Antibody variants against a bacterial nucleotidyltransferase domain protein

The target is a bacterial polymerase beta nucleotidyltransferase domain-containing protein: MGGIVDLDKQLLEKIVNLILSHKKPEKVVLFGSRAEGSSKKTSDIDIAVFAKDWTSRDFNIVKNCLEEEIATPLKFDVVNFYGLTKESLKTNILKKGRVIYEA

The starting binder is an antibody Fv: VH: EVQLVESGGGLVQPGGSLRLSCAASGFTFSTKSMNWVRQAPGKGLEWVGEIEGKSDGYTTHYAESVKGRFTISRDDSKNSLYLQMNSLKTEDTAVYYCARLRIFPPPGGENEANMAPWGQGTTVTVSS VL: DIVMTQTPLSLSVTPGQPASISCKSSQSLLQSLGKNFLNWVLQKPGQSPQRLIYEASKRASGVPDRFSGSGSGTDFTLKISRVEAEDVGVYYCMQDVESPTFGQGTKLEIK

This is the structural model for those sequences.
């Protein structure tokens, strides 16, 4: 039951729509086990947002919106790509990530 | 201004040891992977090895030609990169550069490539 | 290891004329986000290397617009629209998908 596309398309569309309802980013990238096809049913949903004009408040609002509005028991991990300092994580996002929205 | 300055090169006999240093300035050194690259006389560029930044646990990677003989280390408090070279061979004769090779897209443009310079190099000669 | 192959290895150009250098990689440098992890580096005589192009086509700051990079996947090209005397040196392609590897270099000379 693994694979790179083990999330429901409708769930992914709802995630993108909720992000866009707040503020338009440059790009939204799914990463981690769900992008790499190693996820379990309980795996977090890891999302990197590329947005130079977003503040930490913008990211907090989006994370809260996703957790409140999407009917899923899964946790969301929403990161600011441009704020990351860990190069291995940046590399993983760029090499193995799956673009789910691009402006 | 972003700078990398290598030192410690010199003449050494085969089987000897030498320690190279690289002083970095003008960027946040501790978060960046750093590299050694060498160039033998009249030859092309050859990657020697890499040490990752603090957030990646300072993990090192080496070219096969130097594994077990060379050790890369860093001291983030001094913004310094080091190359310890042991069991030197005549084939190790080269100009050694420190460099930041890995770059990532910055917000708003192309400035990150200019934040990733090469040093001026230091010459190591391994000869009897 | 990803093998990088440059052609030609030597190039002699009349000033004002264009130049073109090819680089082929043994594996695709195109990553899942649509970026090619391919760089062009110039080493002028007696100088250390300097990066000209990153992500296959983006010029480093301060690099003249007569330099352009193109290509994707395994095939890449560096072009100089009008070669000037200051452009002499050795041009290397370099991948940074994994542990970096360099092409053999292309020596550009003015005739």
């Amino acid at each position: 039951m693994g694979g790179i596309v083990d999330l429901d398309k409708q769930l992914l569309e709802k995630i993108v729509n909720l992000i866009l309802s707040h503020k338009k980013p440059e790009k939204v990238v799914l990463f981690g086990s769900r992008a790499e096809g190693s996820s379990k049913k309980t795996s977090d949903i890891d999302i990197a947002v590329f947005a130079k004009d977003w503040t930490s408040r913008d990211f907090n609002i989006v994370k809260n919106c996703l957790e409140e509005e999407i009917a899923t028991p899964l946790k969301f991990d929403v990161v600011n790509f441009y704020g990351l300092t860990k190069e291995s994580l940046k590399t993983n996002i760029l090499k193995k990530g799956r673009v789910i929205y691009e402006a | 201004e972003v700078q990398l300055v290598e030192s410690g090169g010199g003449l050494v006999q085969p089987g000897g040891s030498l320690r190279l240093s690289c002083a970095a300035s003008g960027f946040t050194f501790s978060t960046k992977s750093m590299n050694w690259v060498r160039q033998a006389p009249g030859k092309g560029l050859e990657w020697v090895g890499e040490i990752e930044g603090k957030s990646d646990g300072y993990t090192t990677h080496y070219a096969e030609s130097v594994k077990g003989r060379f050790t890369i280390s860093r001291d983030d408090s001094k913004n310094s990169l080091y190359l310890q070279m042991n069991s030197l061979k005549t084939e190790d004769t080269a100009v050694y550069y420190c460099a930041r090779l890995r770059i990532f897209p910055p917000p708003g443009g192309e400035n990150e490539a200019n934040m990733a310079p090469w040093g001026q190099g230091t010459t190591v000669t391994v000869s009897s | 290891d990803i093998v990088m192959t440059q052609t030609p290895l030597s190039l002699s150009v009349t000033p004002g004329q264009p130049a073109s250098i090819s680089c082929k990689s043994s594996q695709s440098l195109l990553q899942s986000l649509g970026k090619n992890f391919l760089n062009w580096v110039l080493q002028k005589p007696g100088q250390s290397p300097q990066r000209l192009i990153y992500e296959a086509s983006k010029r480093a700051s301060g690099v003249p617009d007569r330099f352009s990079g193109s290509g994707s996947g395994t095939d890449f090209t560096l072009k100089i629209s009008r070669v000037e005397a200051e452009d002499v040196g050795v041009y290397y392609c370099m991948q940074d998908v994994e542990s970096p590897t360099f092409g053999q270099g292309t020596k550009l000379e003015i005739k």

The site centers on target residues 81 to 99. Helical segments present F81, Y82, E87, K90, T91, L94 and K95, a loop carries T85 and K86, and strands contribute V29 and V99. Antibody residues are marked HC or LC for the heavy or light chain, and unmarked residues belong to the target. Numbering runs sequentially along each chain. All structures and binding effects here are model predictions, and experiments might show something different.

Each variant is compared with the reference, the best design so far. The first pairs HC S55→D in CDR-H2 with LC Q31→M in CDR-L1. In the starting design, the serine rests against target K86 and the glutamine against K95. Predicted affinity is higher, and both mutations enter the reference. HC D55 keeps the K86 contact and adds a hydrogen bond to T85, while LC M31 stays on K95. An acid may suit the neighborhood of K86, and methionine the aliphatic stem of K95, but this comparison cannot separate the two.

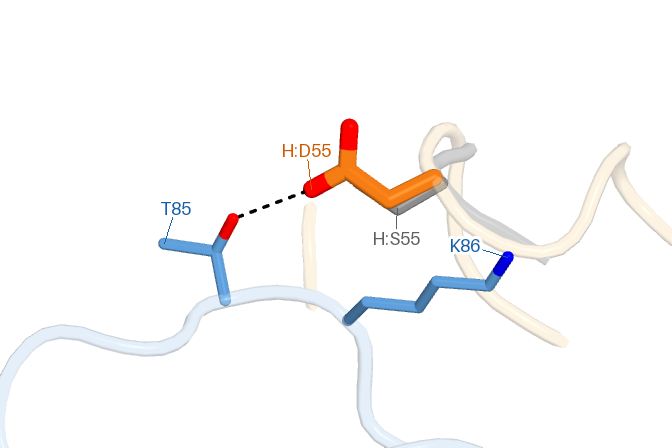
HC S55→D beside target T85 and K86, with the old side chain in gray, the new one in orange and target residues in blue. These views use one predicted model apiece and draw its polar contacts as dashes; only those that persist from model to model count as bonds in the text.

The next variant combines HC T31→D in CDR-H1, where threonine touches target T85, with LC M31→E, where methionine lies along K95. It ranks lower and is set aside. Both acids keep those partners, and HC F104 picks up a contact with T91. Notice that the glutamate makes no salt bridge with K95. Partly burying either charge without compensation could explain the loss.

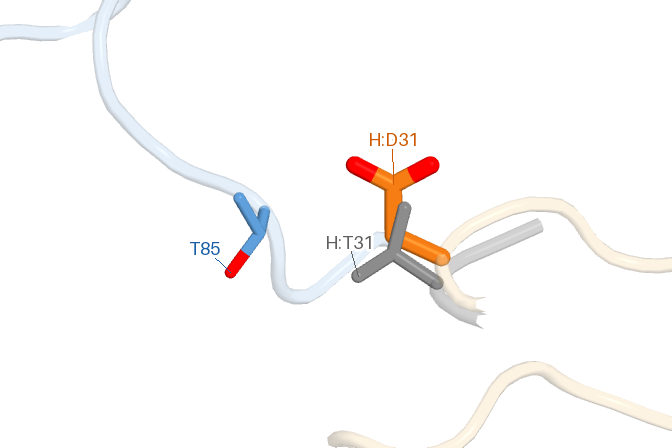
HC T31→D beside target T85.

In CDR-H3, HC R102→T replaces an arginine that only grazes target E87 and T91. Computed binding goes up, and the mutation is kept. The threonine has no stable contact with the target, but HC R100 now forms a salt bridge with E87. The benefit is probably indirect: removing a bulky, like-charged neighbor may let HC R100 settle against the glutamate.

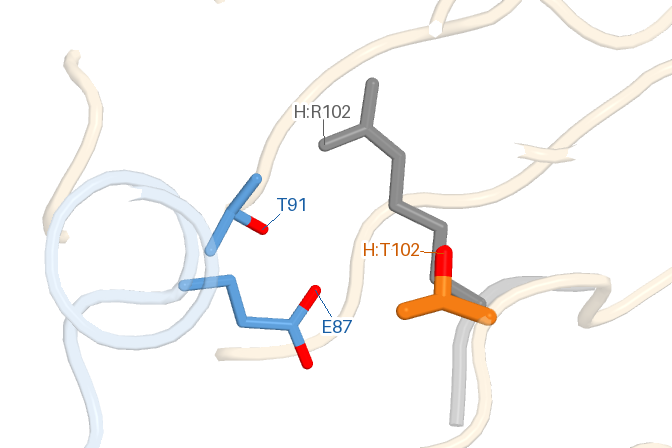
HC R102→T with target E87 and T91.

HC R100→H then changes the arginine in that salt bridge. Predicted affinity is lower, so the arginine stays. Histidine still hydrogen-bonds to target E87, but the ion pair is gone, as is a hydrogen bond from HC S33 to the same glutamate. A shorter, mostly neutral side chain seems a poorer partner for this carboxylate.

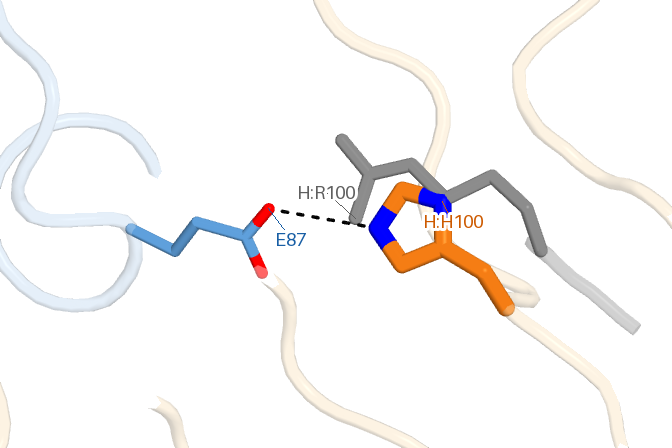
HC R100→H beside target E87.

Two CDR-H3 mutations come together in HC F104→Y and HC P107→T. The phenylalanine lies across target E87, K90 and L94, and the proline touches K52 and Y82. This variant ranks far lower, and neither mutation is retained. Tyrosine keeps the ring's contacts and adds packing and a hydrogen bond with T91, while threonine holds Y82 but loses K52. The new bond may not repay the cost of stripping water from the hydroxyl, or the loop may miss its proline.

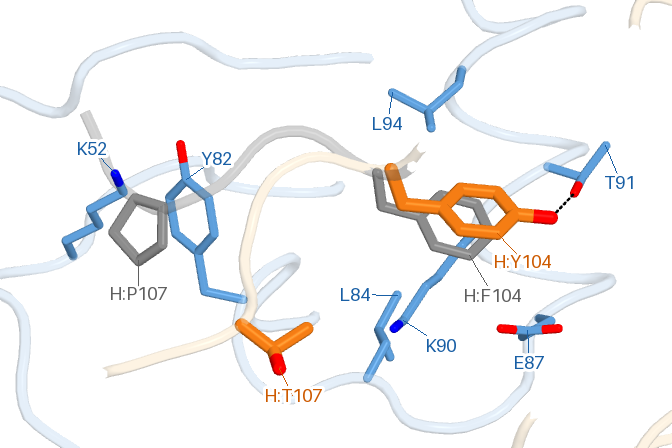
HC F104→Y and HC P107→T among target K52, Y82, E87, K90, T91 and L94.

Another variant joins HC F104→L, at the same ring, with LC V97→G in CDR-L3, where the valine's backbone hydrogen-bonds to target K95. Computed binding goes down, leaving the reference unchanged. Leucine reaches E87 and K90 but not L94, and glycine preserves the backbone bond. HC P105 gains a backbone hydrogen bond to K90, while HC T31 comes off T85 and HC P107 off Y82. Reduced hydrophobic cover is a plausible cause, though a more flexible CDR-L3 could contribute.

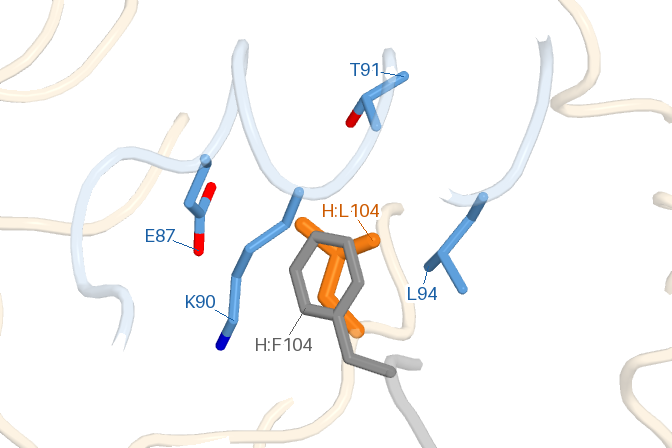
HC F104→L with target E87, K90, T91 and L94.

On its own, HC F104→N puts a small amide where the ring meets target E87, K90 and L94. The variant ranks lower, and phenylalanine remains. Asparagine touches K90 and hydrogen-bonds to T91 but gives up E87 and L94, and the surrounding contacts shift as they do in the leucine variant. Taken together, the substitutions suggest that this surface prefers a plain aromatic ring, and that a hydrogen bond to T91 is no substitute.

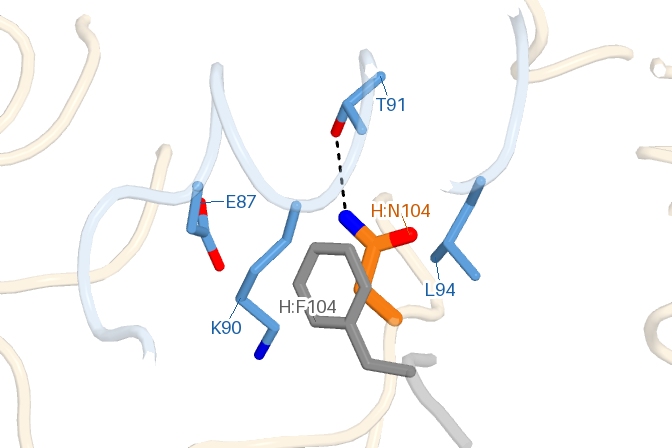
HC F104→N with target E87, K90, T91 and L94.

HC P107→I exchanges the proline that sits against target K52 and Y82. Predicted affinity is about the same, and the reference keeps its proline. Isoleucine retains Y82 and loses K52, so neither the K52 contact nor the proline ring looks essential. That casts some suspicion on the tyrosine in the earlier pair, although threonine need not behave like isoleucine.

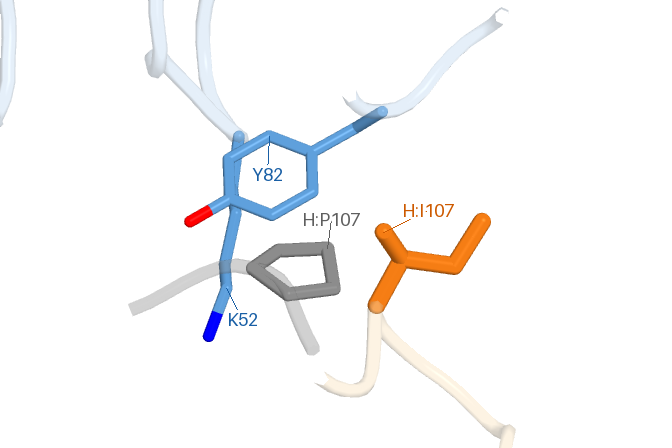
HC P107→I near target K52 and Y82.

Next, HC D55→L accompanies LC L33→E. The aspartate hydrogen-bonds to target T85 and touches K86, while the CDR-L1 leucine nestles among V29, L94, G97 and V99. Computed binding goes down, and the pair is dropped. HC L55 touches T85 and K86 without the hydrogen bond. LC E33 forms a salt bridge with K27 but keeps only V99 of the old partners. Elsewhere, HC D56 gains a contact with K86, HC T31 leaves T85, and LC S32 loses its bond to the K96 backbone. The salt bridge apparently fails to offset the lost packing and hydrogen bonds, though either mutation could be responsible.

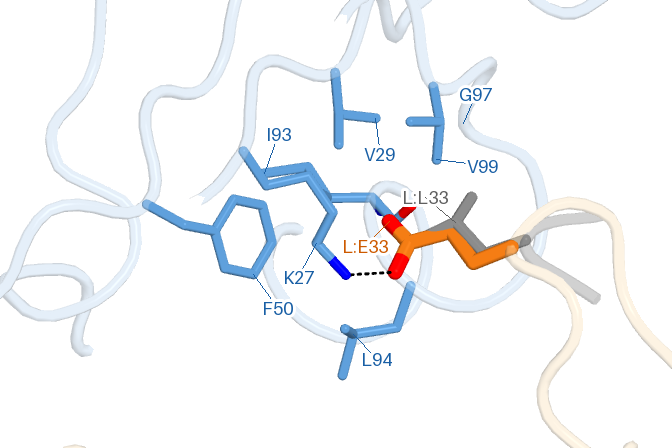
LC L33→E among target K27, V29, L94, G97 and V99.

LC M31→Q restores the starting glutamine where methionine leans on target K95. Predicted affinity is far lower, so methionine stays. The variant cannot be placed reliably on the target, which leaves no new contacts to interpret. Because this is a single mutation, it does suggest that methionine contributes to the gain in the first variant.

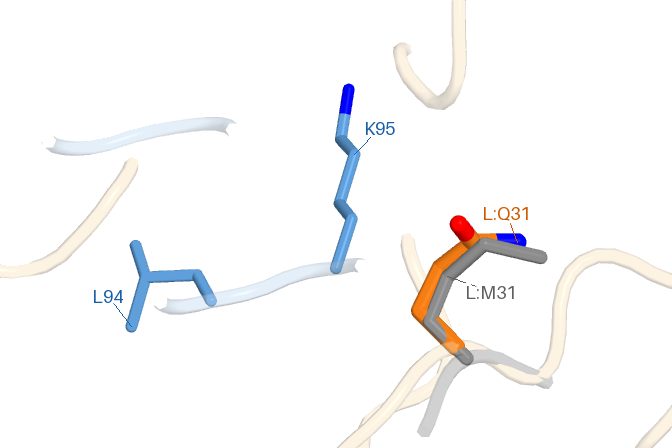
LC M31→Q near target L94 and K95, with the variant laid onto the reference's pose.

Back in CDR-H3, HC P106→V alters a proline that just brushes target Y82. The variant ranks higher and becomes the reference. Valine makes equally little contact with Y82, and the only addition is HC D56 settling against K86. These contacts do not really explain the gain; a change in how the loop sits is one possibility.

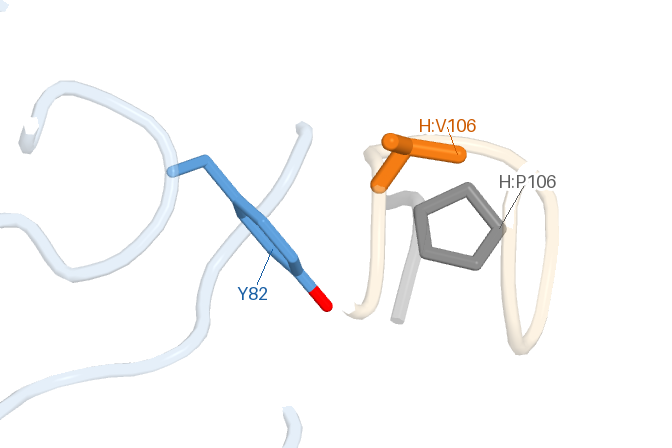
HC P106→V near target Y82.

LC V97→Q changes the residue whose backbone bonds to target K95. Computed binding goes down sharply, and valine is retained. The backbone bond survives, but HC S33 loses a hydrogen bond to E87 and HC F104 gains contact with T91. These heavy-chain changes hint at a shift in how the Fv is seated. Valine may help shape CDR-L3, which would also fit the glycine variant, but the size of the drop is not obvious from the contacts.

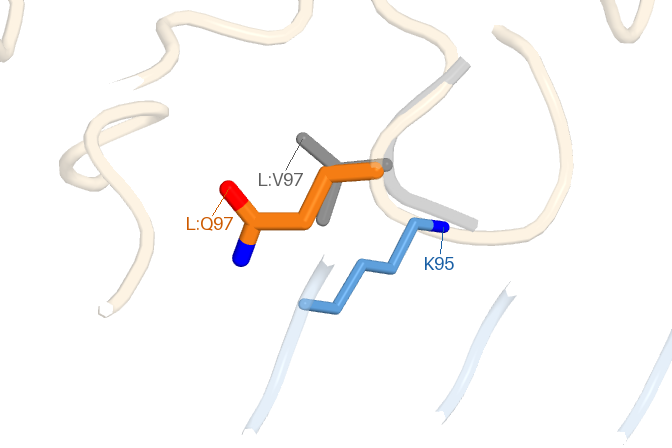
LC V97→Q beside target K95.

LC S32→G and LC L33→M change adjacent CDR-L1 residues. The serine hydrogen-bonds to the backbone of target K95, K96 and G97 and rests on K96, while the leucine contacts V29, L94, G97, R98 and V99. Predicted affinity is lower, and the reference stands. Glycine keeps only the backbone-to-backbone bond with K95. Methionine covers much of the same patch, trading R98 for K27 and adding a backbone bond to G97, and LC F37 gains contact with L94. Losing the serine hydroxyl is a likely cost, although the two mutations are not tested separately.

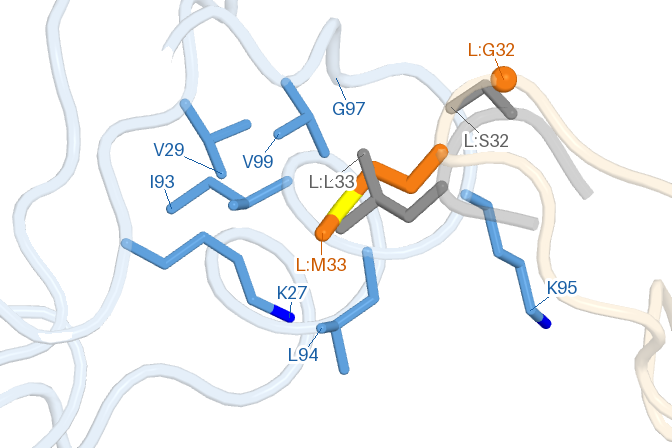
LC S32→G and LC L33→M among target K27, V29, L94, K95, G97 and V99.

LC M31→Q is tried again, now with HC V106 present, replacing the methionine against target K95. It ranks lower and is not kept. This time the glutamine can be placed, and it also touches K95. Since the partner is unchanged, the difference may be chemical: methionine probably suits the lysine's hydrocarbon stem better than glutamine or glutamate does.

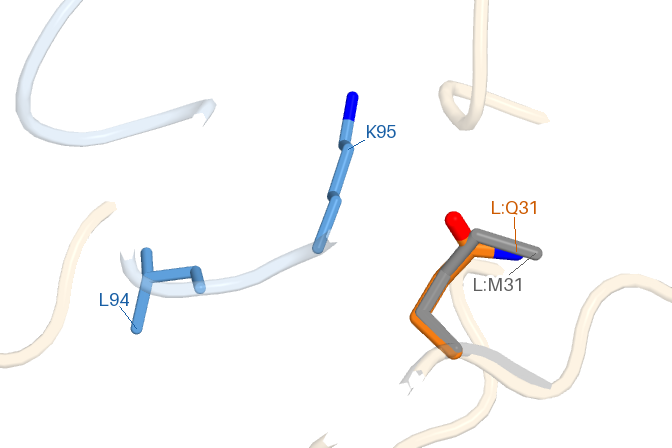
LC M31→Q beside target L94 and K95.

The best design overall carries HC S55→D, HC R102→T, HC P106→V and LC Q31→M. It ranks far higher than the start, and its interface is predicted with confidence.

Its sequence is: VH: EVQLVESGGGLVQPGGSLRLSCAASGFTFSTKSMNWVRQAPGKGLEWVGEIEGKDDGYTTHYAESVKGRFTISRDDSKNSLYLQMNSLKTEDTAVYYCARLTIFPVPGGENEANMAPWGQGTTVTVSS VL: DIVMTQTPLSLSVTPGQPASISCKSSQSLLMSLGKNFLNWVLQKPGQSPQRLIYEASKRASGVPDRFSGSGSGTDFTLKISRVEAEDVGVYYCMQDVESPTFGQGTKLEIK

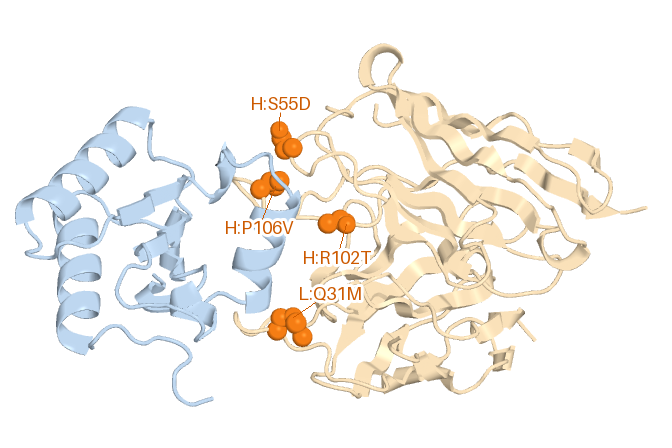
The whole final complex, with the target in pale blue, the binder in pale orange and side chains that differ from the start as orange spheres.

On the heavy chain, the predictions favor arginine at HC 100 to pair with target E87, supported by hydrogen bonds from HC S33, and threonine over a second arginine at HC 102. They favor phenylalanine at HC 104 across E87, K90 and L94, with HC P105 alongside on F81 and L94. HC D55 and HC D56 supply hydrogen bonds along T85 to S88, though neither is tested alone. Valine is preferred to proline at HC 106, and HC 107 accepts proline or isoleucine.

On the light chain, they favor methionine at LC 31 against K95 and valine at LC 97. With less certainty, they favor serine at LC 32 to bond with the target backbone and leucine at LC 33 to cover V29, L94 and V99. The changes to avoid are polar or charged replacements for the nonpolar residues at HC 104, LC 31, LC 33 and LC 97. Variants carrying them rank lower, even when they gain a hydrogen bond to T91 or a salt bridge to K27.